User: The target is the bacterial large ribosomal subunit protein uL23.

Target sequence: MSTIYDVLRRPVITEKSTYQAGKLNQYTFEVAPDATKTLVKDAVETLFDVDVVRVNIINVPAKRSRRARSRRLLVRKPGYKKAIVTLAEGQTIDAFEGVL

Starting binder sequence: PSVIEIMENEFQERYDITEDREDKRYIRRLQRILRKVKREKNRGNFRRAKRYARELKAVLEEDINRVKEAGLHDEAEFFIYMWFLAKKLLKQL

Predicted structure:
Amino acid sequence: MSTIYDVLRRPVITEKSTYQAGKLNQYTFEVAPDATKTLVKDAVETLFDVDVVRVNIINVPAKRSRRARSRRLLVRKPGYKKAIVTLAEGQTIDAFEGVL
Amino acid sequence: PSVIEIMENEFQERYDITEDREDKRYIRRLQRILRKVKREKNRGNFRRAKRYARELKAVLEEDINRVKEAGLHDEAEFFIYMWFLAKKLLKQL
Repeated sequence: MSTIYDVLRRPVITEKSTYQAGKLNQYTFEVAPDATKTLVKDAVETLFDVDVVRVNIINVPAKRSRRARSRRLLVRKPGYKKAIVTLAEGQTIDAFEGVL
Repeated sequence: PSVIEIMENEFQERYDITEDREDKRYIRRLQRILRKVKREKNRGNFRRAKRYARELKAVLEEDINRVKEAGLHDEAEFFIYMWFLAKKLLKQL
């Protein structure tokens, strides 16, 4: 289904993920629903020419919005899968450093 | 949608909401390079398409550094996403 060329969908750039990149050598990506630890590791290593020592996959649940003026629940943001990738000591992805 | 299509839409949306003329000019340069990538890919000239995609990535890296130094975090996030897509495009070409 997904390949190493399309399993990584986009980088996740937040205050938390920026802190993780700067302090913990950890980088966060939104990934395809069928992503596995092995596929993500291979994709990151191929795309950025780095060594990955750990991958953690997290299912982010769909977000619902609830309007105070109405009790109808609307699902506005579907759930997605993210991967937190830890690189070998001394390796970085420079584009992610110093963003926030 | 393909990586090129995603980038085309993102650059155009960013161009449309940007008010500053200098900032628009940076986006327009990226759009021109991406059009060359698309043109050469459609013609089957993959060596040339890859060359323009490398140029696109290099210009994005310059833009990232410039906006990071200026403390423009929203702009940096946008250019990093486009840079990420350019890297994927290079691997596909």

All structures and changes in binding discussed here are predicted, not measured.

Up, down or flat: how does the binder variant with W83L and F84H affect binding?

Model: Predicted binding goes far down. In the starting binder, both residues sit on helix 4, W83 against target F48 and A95, and F84 among target L8, R9, R10, P11, F29, L47 and F48. The variant has no reliable placement. A smaller side chain and a more polar ring probably suit this largely hydrophobic patch poorly, though their effects cannot be separated.

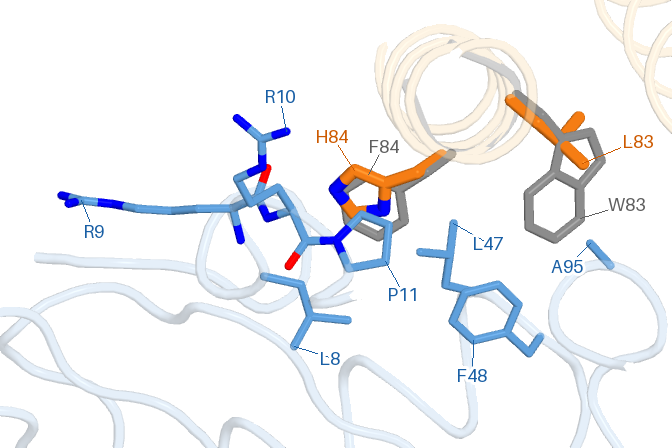
W83L and F84H laid onto the parent's pose, with old side chains gray, new ones orange, and target residues including P11, L47, F48 and A95 blue. Dashes in these pictures mark polar contacts in a single prediction; the text follows the consensus of the predictions, so the two can differ.

User: Does W83Y alone disrupt association with the target?

Model: Yes, modelled association is disrupted, and the pose is uncertain. Tyrosine is aromatic but smaller than tryptophan, so it may cover target F48 and A95 less well.

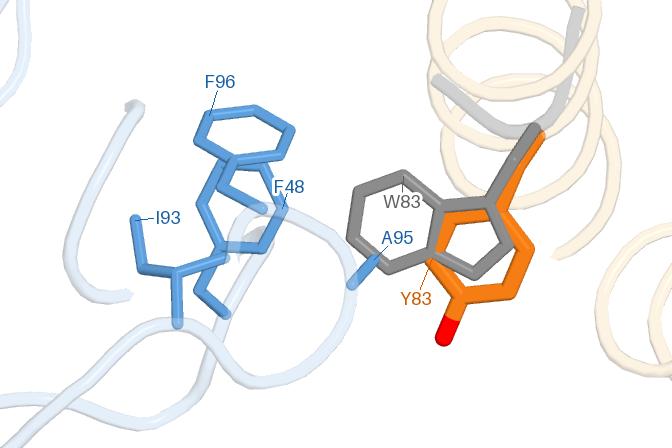
W83Y beside target F48, I93, A95 and F96.

User: Does F84Q improve complementarity at the interface?

Model: No, computed binding worsens greatly, with no dependable pose. Glutamine puts a polar amide where the ring meets target L8, F29, L47 and F48, which likely offer it few hydrogen-bond partners.

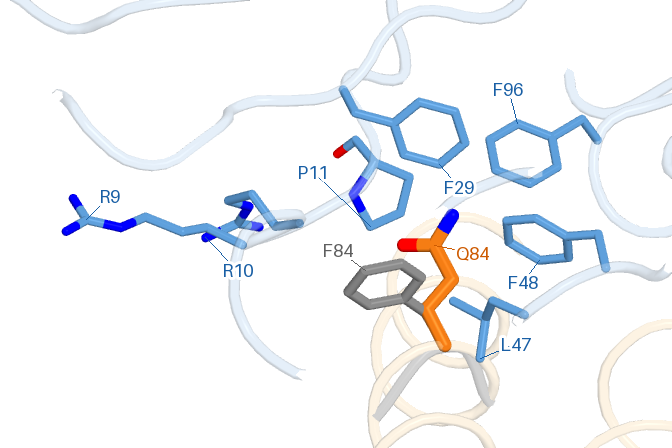
F84Q laid onto the parent's pose, near target P11, F29, L47 and F48.

User: Does Y81E send binding up, down or neither?

Model: Far down, by prediction. Y81 on helix 4 rests against target R10. Glutamate might seem a natural partner for arginine, but the variant cannot be placed with confidence, suggesting that the ring's packing matters more than an opposite charge.

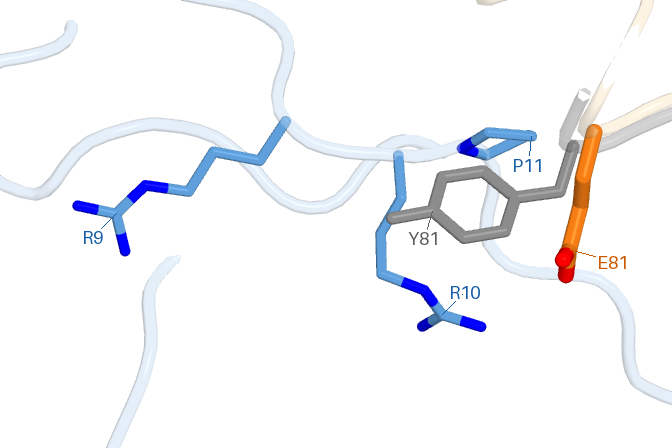
Y81E beside target R9, R10 and P11.

User: Do E61M and K87L together disrupt association?

Model: No, predicted association is promoted, and this variant becomes the parent. On helix 3, E61 has no lasting contact, whereas M61 reaches target A95. On helix 4, L87 gives up lysine's hydrogen bond to the target L47 backbone but still lies against L47 and F48. Binder I80 also gains target F96, and binder W83 gains target I93. Broader nonpolar contact is a plausible reason, though neither swap is isolated.

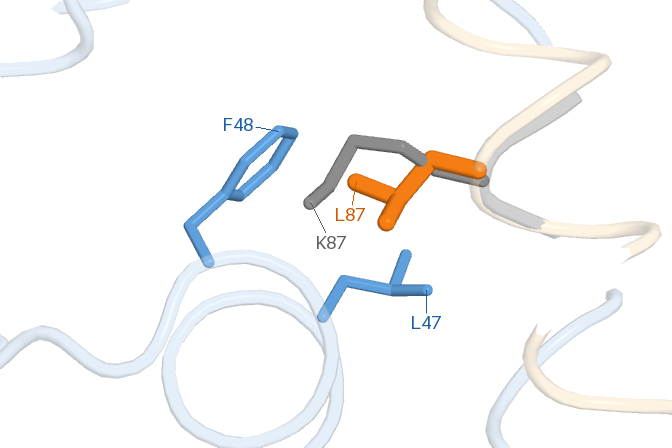
K87L beside target L47 and F48.

User: Do K68H and K88I improve the fit?

Model: No, binding is expected to worsen. In the parent, K68 on helix 3 hydrogen-bonds to the target backbone at D94, A95 and E97, and K88 on helix 4 does so at Y5 and L8. Histidine is shorter and isoleucine's side chain cannot donate such bonds, but without a trustworthy pose this explanation is tentative.

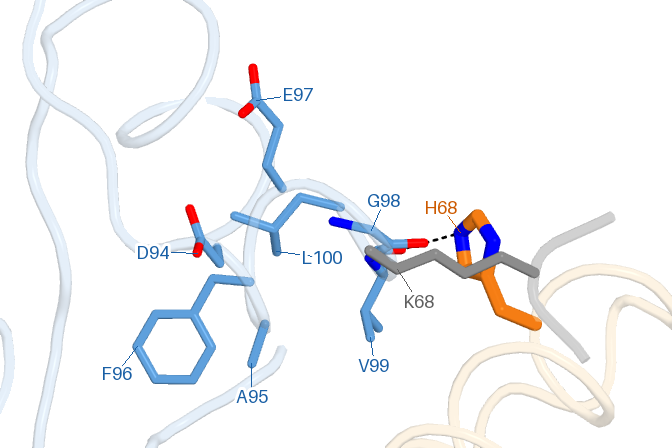
K68H beside the target stretch from D94 to L100.

User: Up, down or flat for K68A with Q92M?

Model: Up in the predictions, and both swaps carry forward. A68 loses lysine's backbone hydrogen bonds and touches only target G98, while binder H73 loses target L100. On helix 4, Q92 only grazes target Y5 and D6, whereas M92 settles against Y5. That packing may outweigh the losses, but either swap could be responsible.

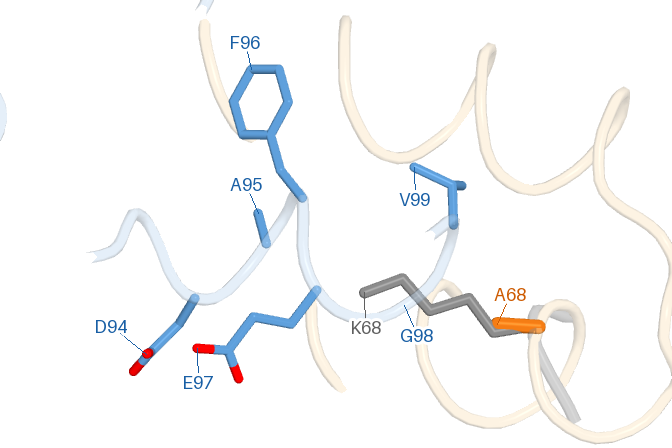
K68A beside the target stretch from D94 to V99.

User: Do F84R and L85A disrupt association?

Model: Yes, modelled association is severely disrupted, and no clear pose emerges. L85 on helix 4 only brushes target R9, so the likelier cause is a charge in F84's hydrophobic site, although L85A may contribute.

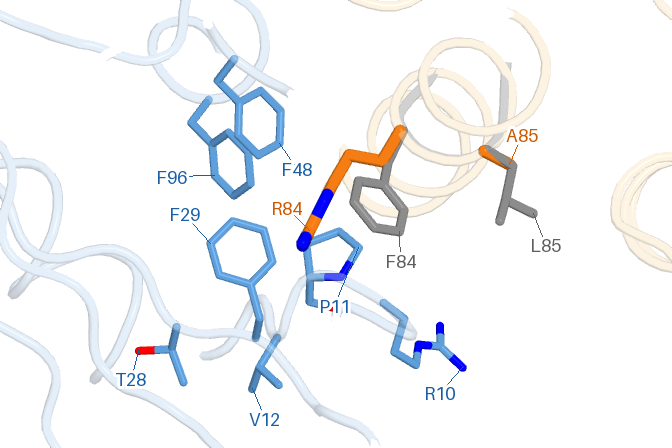
F84R and L85A laid onto the parent's pose, near target R10, P11, F29 and F48.

User: Do I64W and F84L improve complementarity?

Model: No, predicted binding is much worse, and the placement is unresolved. I64 on helix 3 hardly reaches target A95. Tryptophan may be too bulky there, and leucine may underfill F84's site despite being hydrophobic. The pair cannot distinguish these possibilities.

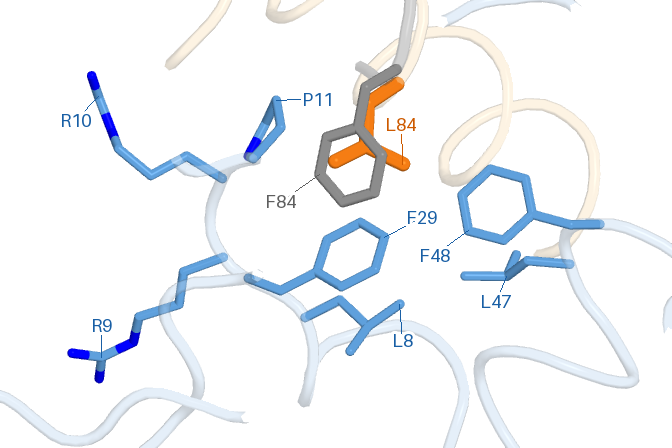
F84L among target L8, P11, F29, L47 and F48.

User: Which way does L90Y move binding?

Model: Computed binding goes up, so Y90 joins the parent. Neither leucine nor tyrosine at this helix 4 position keeps contact with the target. Neighboring binder K91 gains a salt bridge to target D49, so the effect may be indirect, but the contacts do not show how it arises.

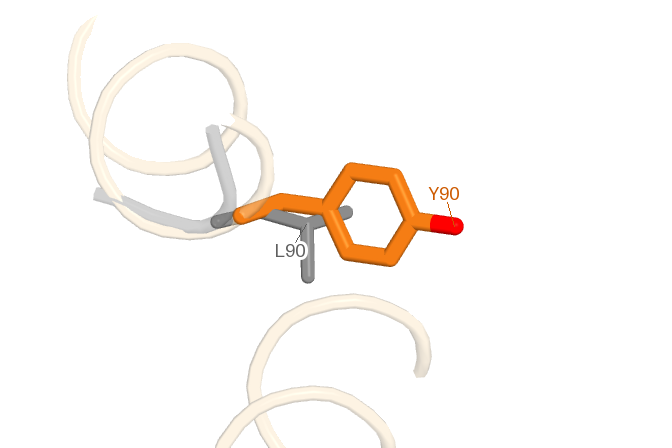
L90Y, with no target residue near enough to draw.

User: Does Y81Q disrupt association?

Model: Yes, association is predicted to weaken. Q81 touches target P11 and hydrogen-bonds to its backbone, and binder I80 gains target I13, but the ring's contact with target R10 is gone. As with Y81E, that packing appears hard to replace.

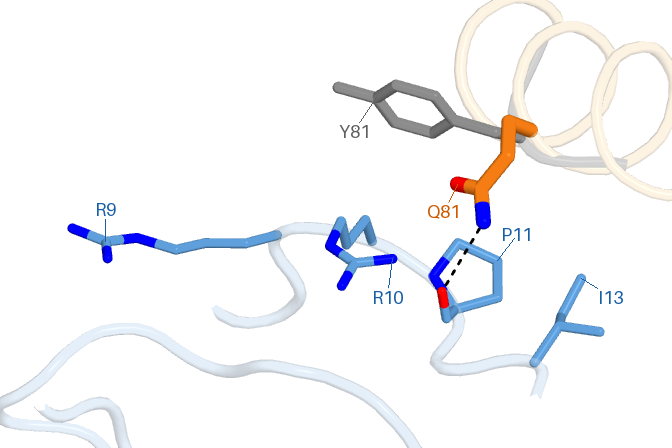
Y81Q beside target R9, R10, P11 and I13.

User: Do M61H and W83Y make the surfaces fit better?

Model: No, modelled binding worsens sharply. H61 keeps target A95 and adds D94, and binder A76 gains target V99. However, Y83 retains only target A95, losing F48 and I93. This agrees with the result for W83Y alone, though the more polar H61 may add to the cost.

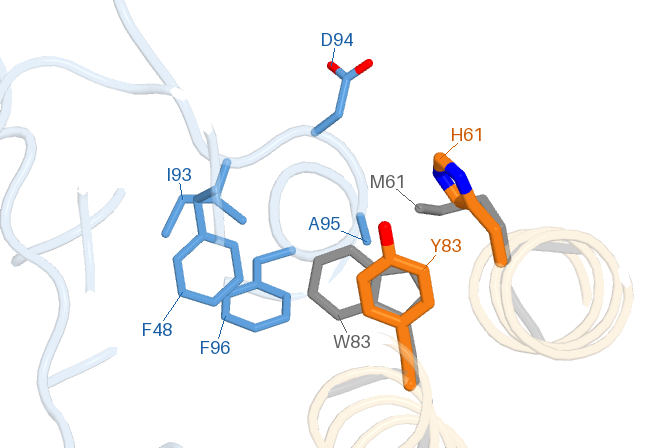
M61H and W83Y beside target F48, I93, D94 and A95.

User: Up, down or flat for M61W with K88M?

Model: Predicted binding falls steeply, with no settled pose. Methionine cannot reproduce K88's hydrogen bonds to the backbone of target Y5 and L8, and tryptophan may crowd the spot where M61 meets target A95. Either could account for the drop.

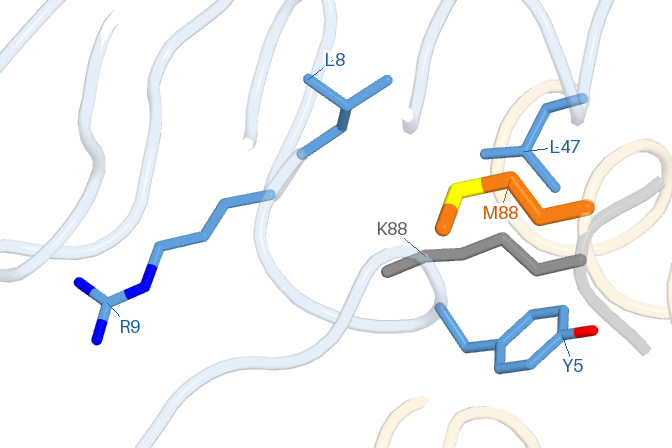
K88M beside target Y5, L8, R9 and L47.

User: Do I80V and L87R disrupt association?

Model: Yes, computed association is weaker. I80 on helix 4 presses against target F96 and V99, whereas the shorter valine only skims P11, I13, A95 and V99. R87 keeps target F48, trades packing on L47 for a bond to its backbone, and forms a salt bridge with D49. Target Y5 also shifts its packing from binder K91 to K88. The new polar contacts apparently do not repay the looser hydrophobic fit.

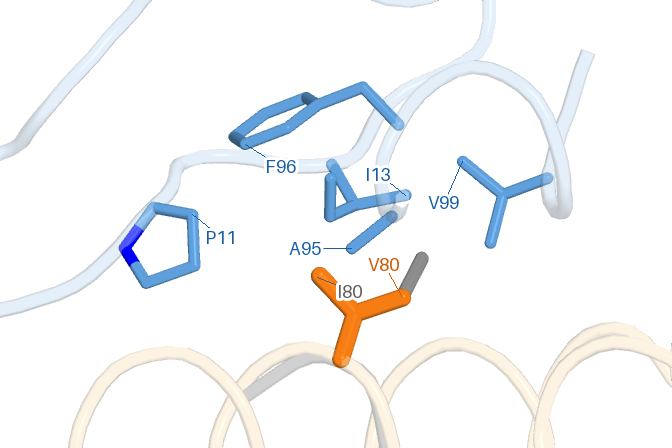
I80V among target P11, I13, A95, F96 and V99.

User: Do H73N and M92Q improve complementarity?

Model: No, expected binding worsens. H73 on helix 4 has a glancing contact with target V99, which asparagine does not maintain. Q92 still lies against target Y5, though an amide may suit that ring less than methionine does. The contacts change too little to settle the cause.

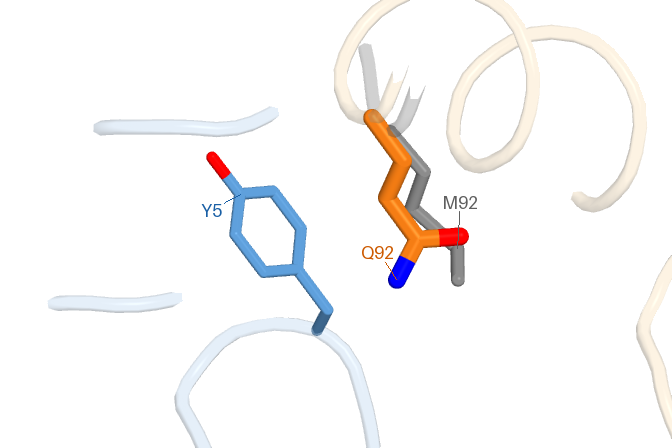
M92Q beside target Y5.

User: How do A68K and I80A affect binding?

Model: It goes far down in the predictions. K68 exchanges alanine's contact with target G98 for a hydrogen bond to the E97 backbone. A80 still touches target F96 and V99, but binder W83 loses target I93, and binder F84 loses target F29. Shrinking position 80 may loosen the neighboring aromatics, although the lysine could share the blame.

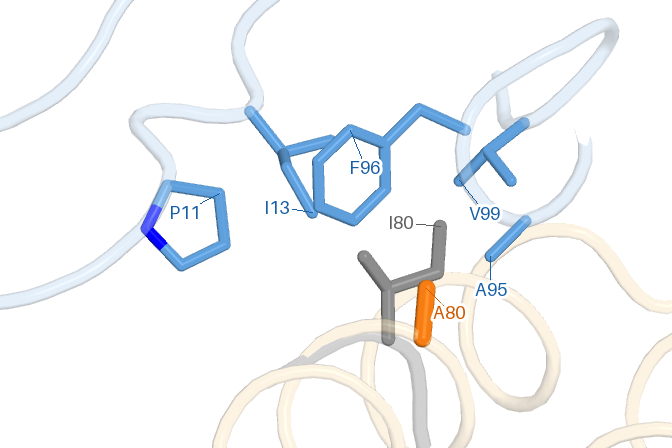
I80A among target P11, I13, A95, F96 and V99.

User: Does F84Q disrupt association in the current parent?

Model: Yes, predicted association again suffers badly, and the variant lacks a reliable pose. The swaps carried forward do not appear to compensate for losing the ring against target F29, L47, F48 and their neighbors.

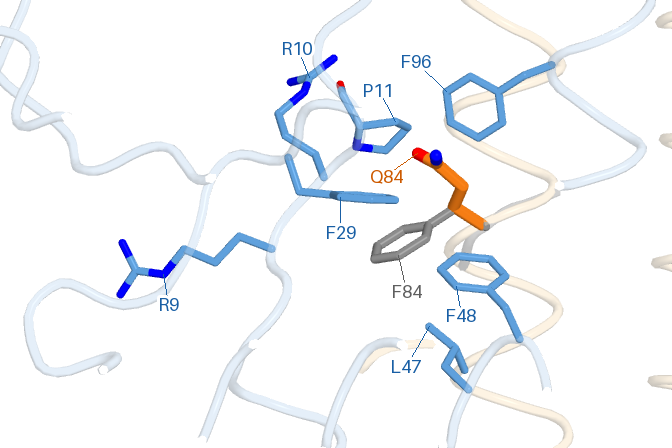
F84Q laid onto the current parent's pose, near target P11, F29, L47 and F48.

User: Which design ranks best overall?

Model: The parent carrying E61M, K68A, K87L, L90Y and Q92M. It is predicted to bind far better than the start, and its interface is modelled with confidence.

Its sequence: PSVIEIMENEFQERYDITEDREDKRYIRRLQRILRKVKREKNRGNFRRAKRYARELKAVLMEDINRVAEAGLHDEAEFFIYMWFLALKLYKML

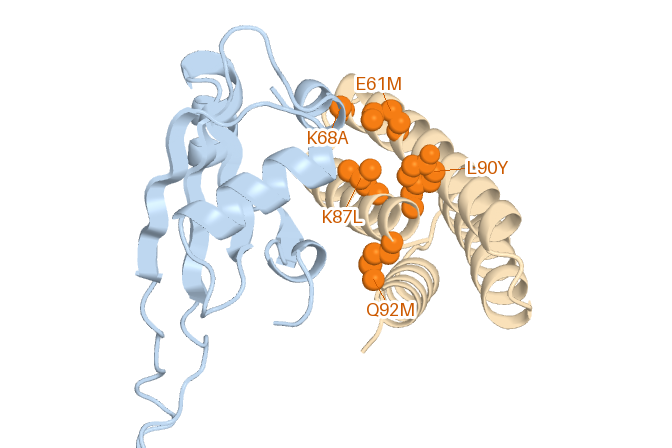
The whole final complex, with the target pale blue, the binder pale orange and side chains that differ from the start as orange spheres.

User: What does this target want from a binder?

Model: The predictions favor a hydrophobic face on helix 4, built around aromatics: F84 among target L8 to P11, F29, L47 and F48; W83 across target F48, I93 and A95; and Y81 against target R10. Single swaps support each of these, as well as Y90 just outside the interface.

With less certainty, because the evidence comes from paired swaps, they favor nonpolar side chains around that center: I80 on target F96 and V99, L87 on target L47 and F48, M61 on target A95, M92 on target Y5, and a small A68 by target G98. The best design also keeps K88 bonded to the target backbone and K91 paired with target D49.

They disfavor polar or charged replacements at binder positions 81 and 84, smaller side chains at 83 and probably 80, and trading close packing at the center for a new hydrogen bond or salt bridge.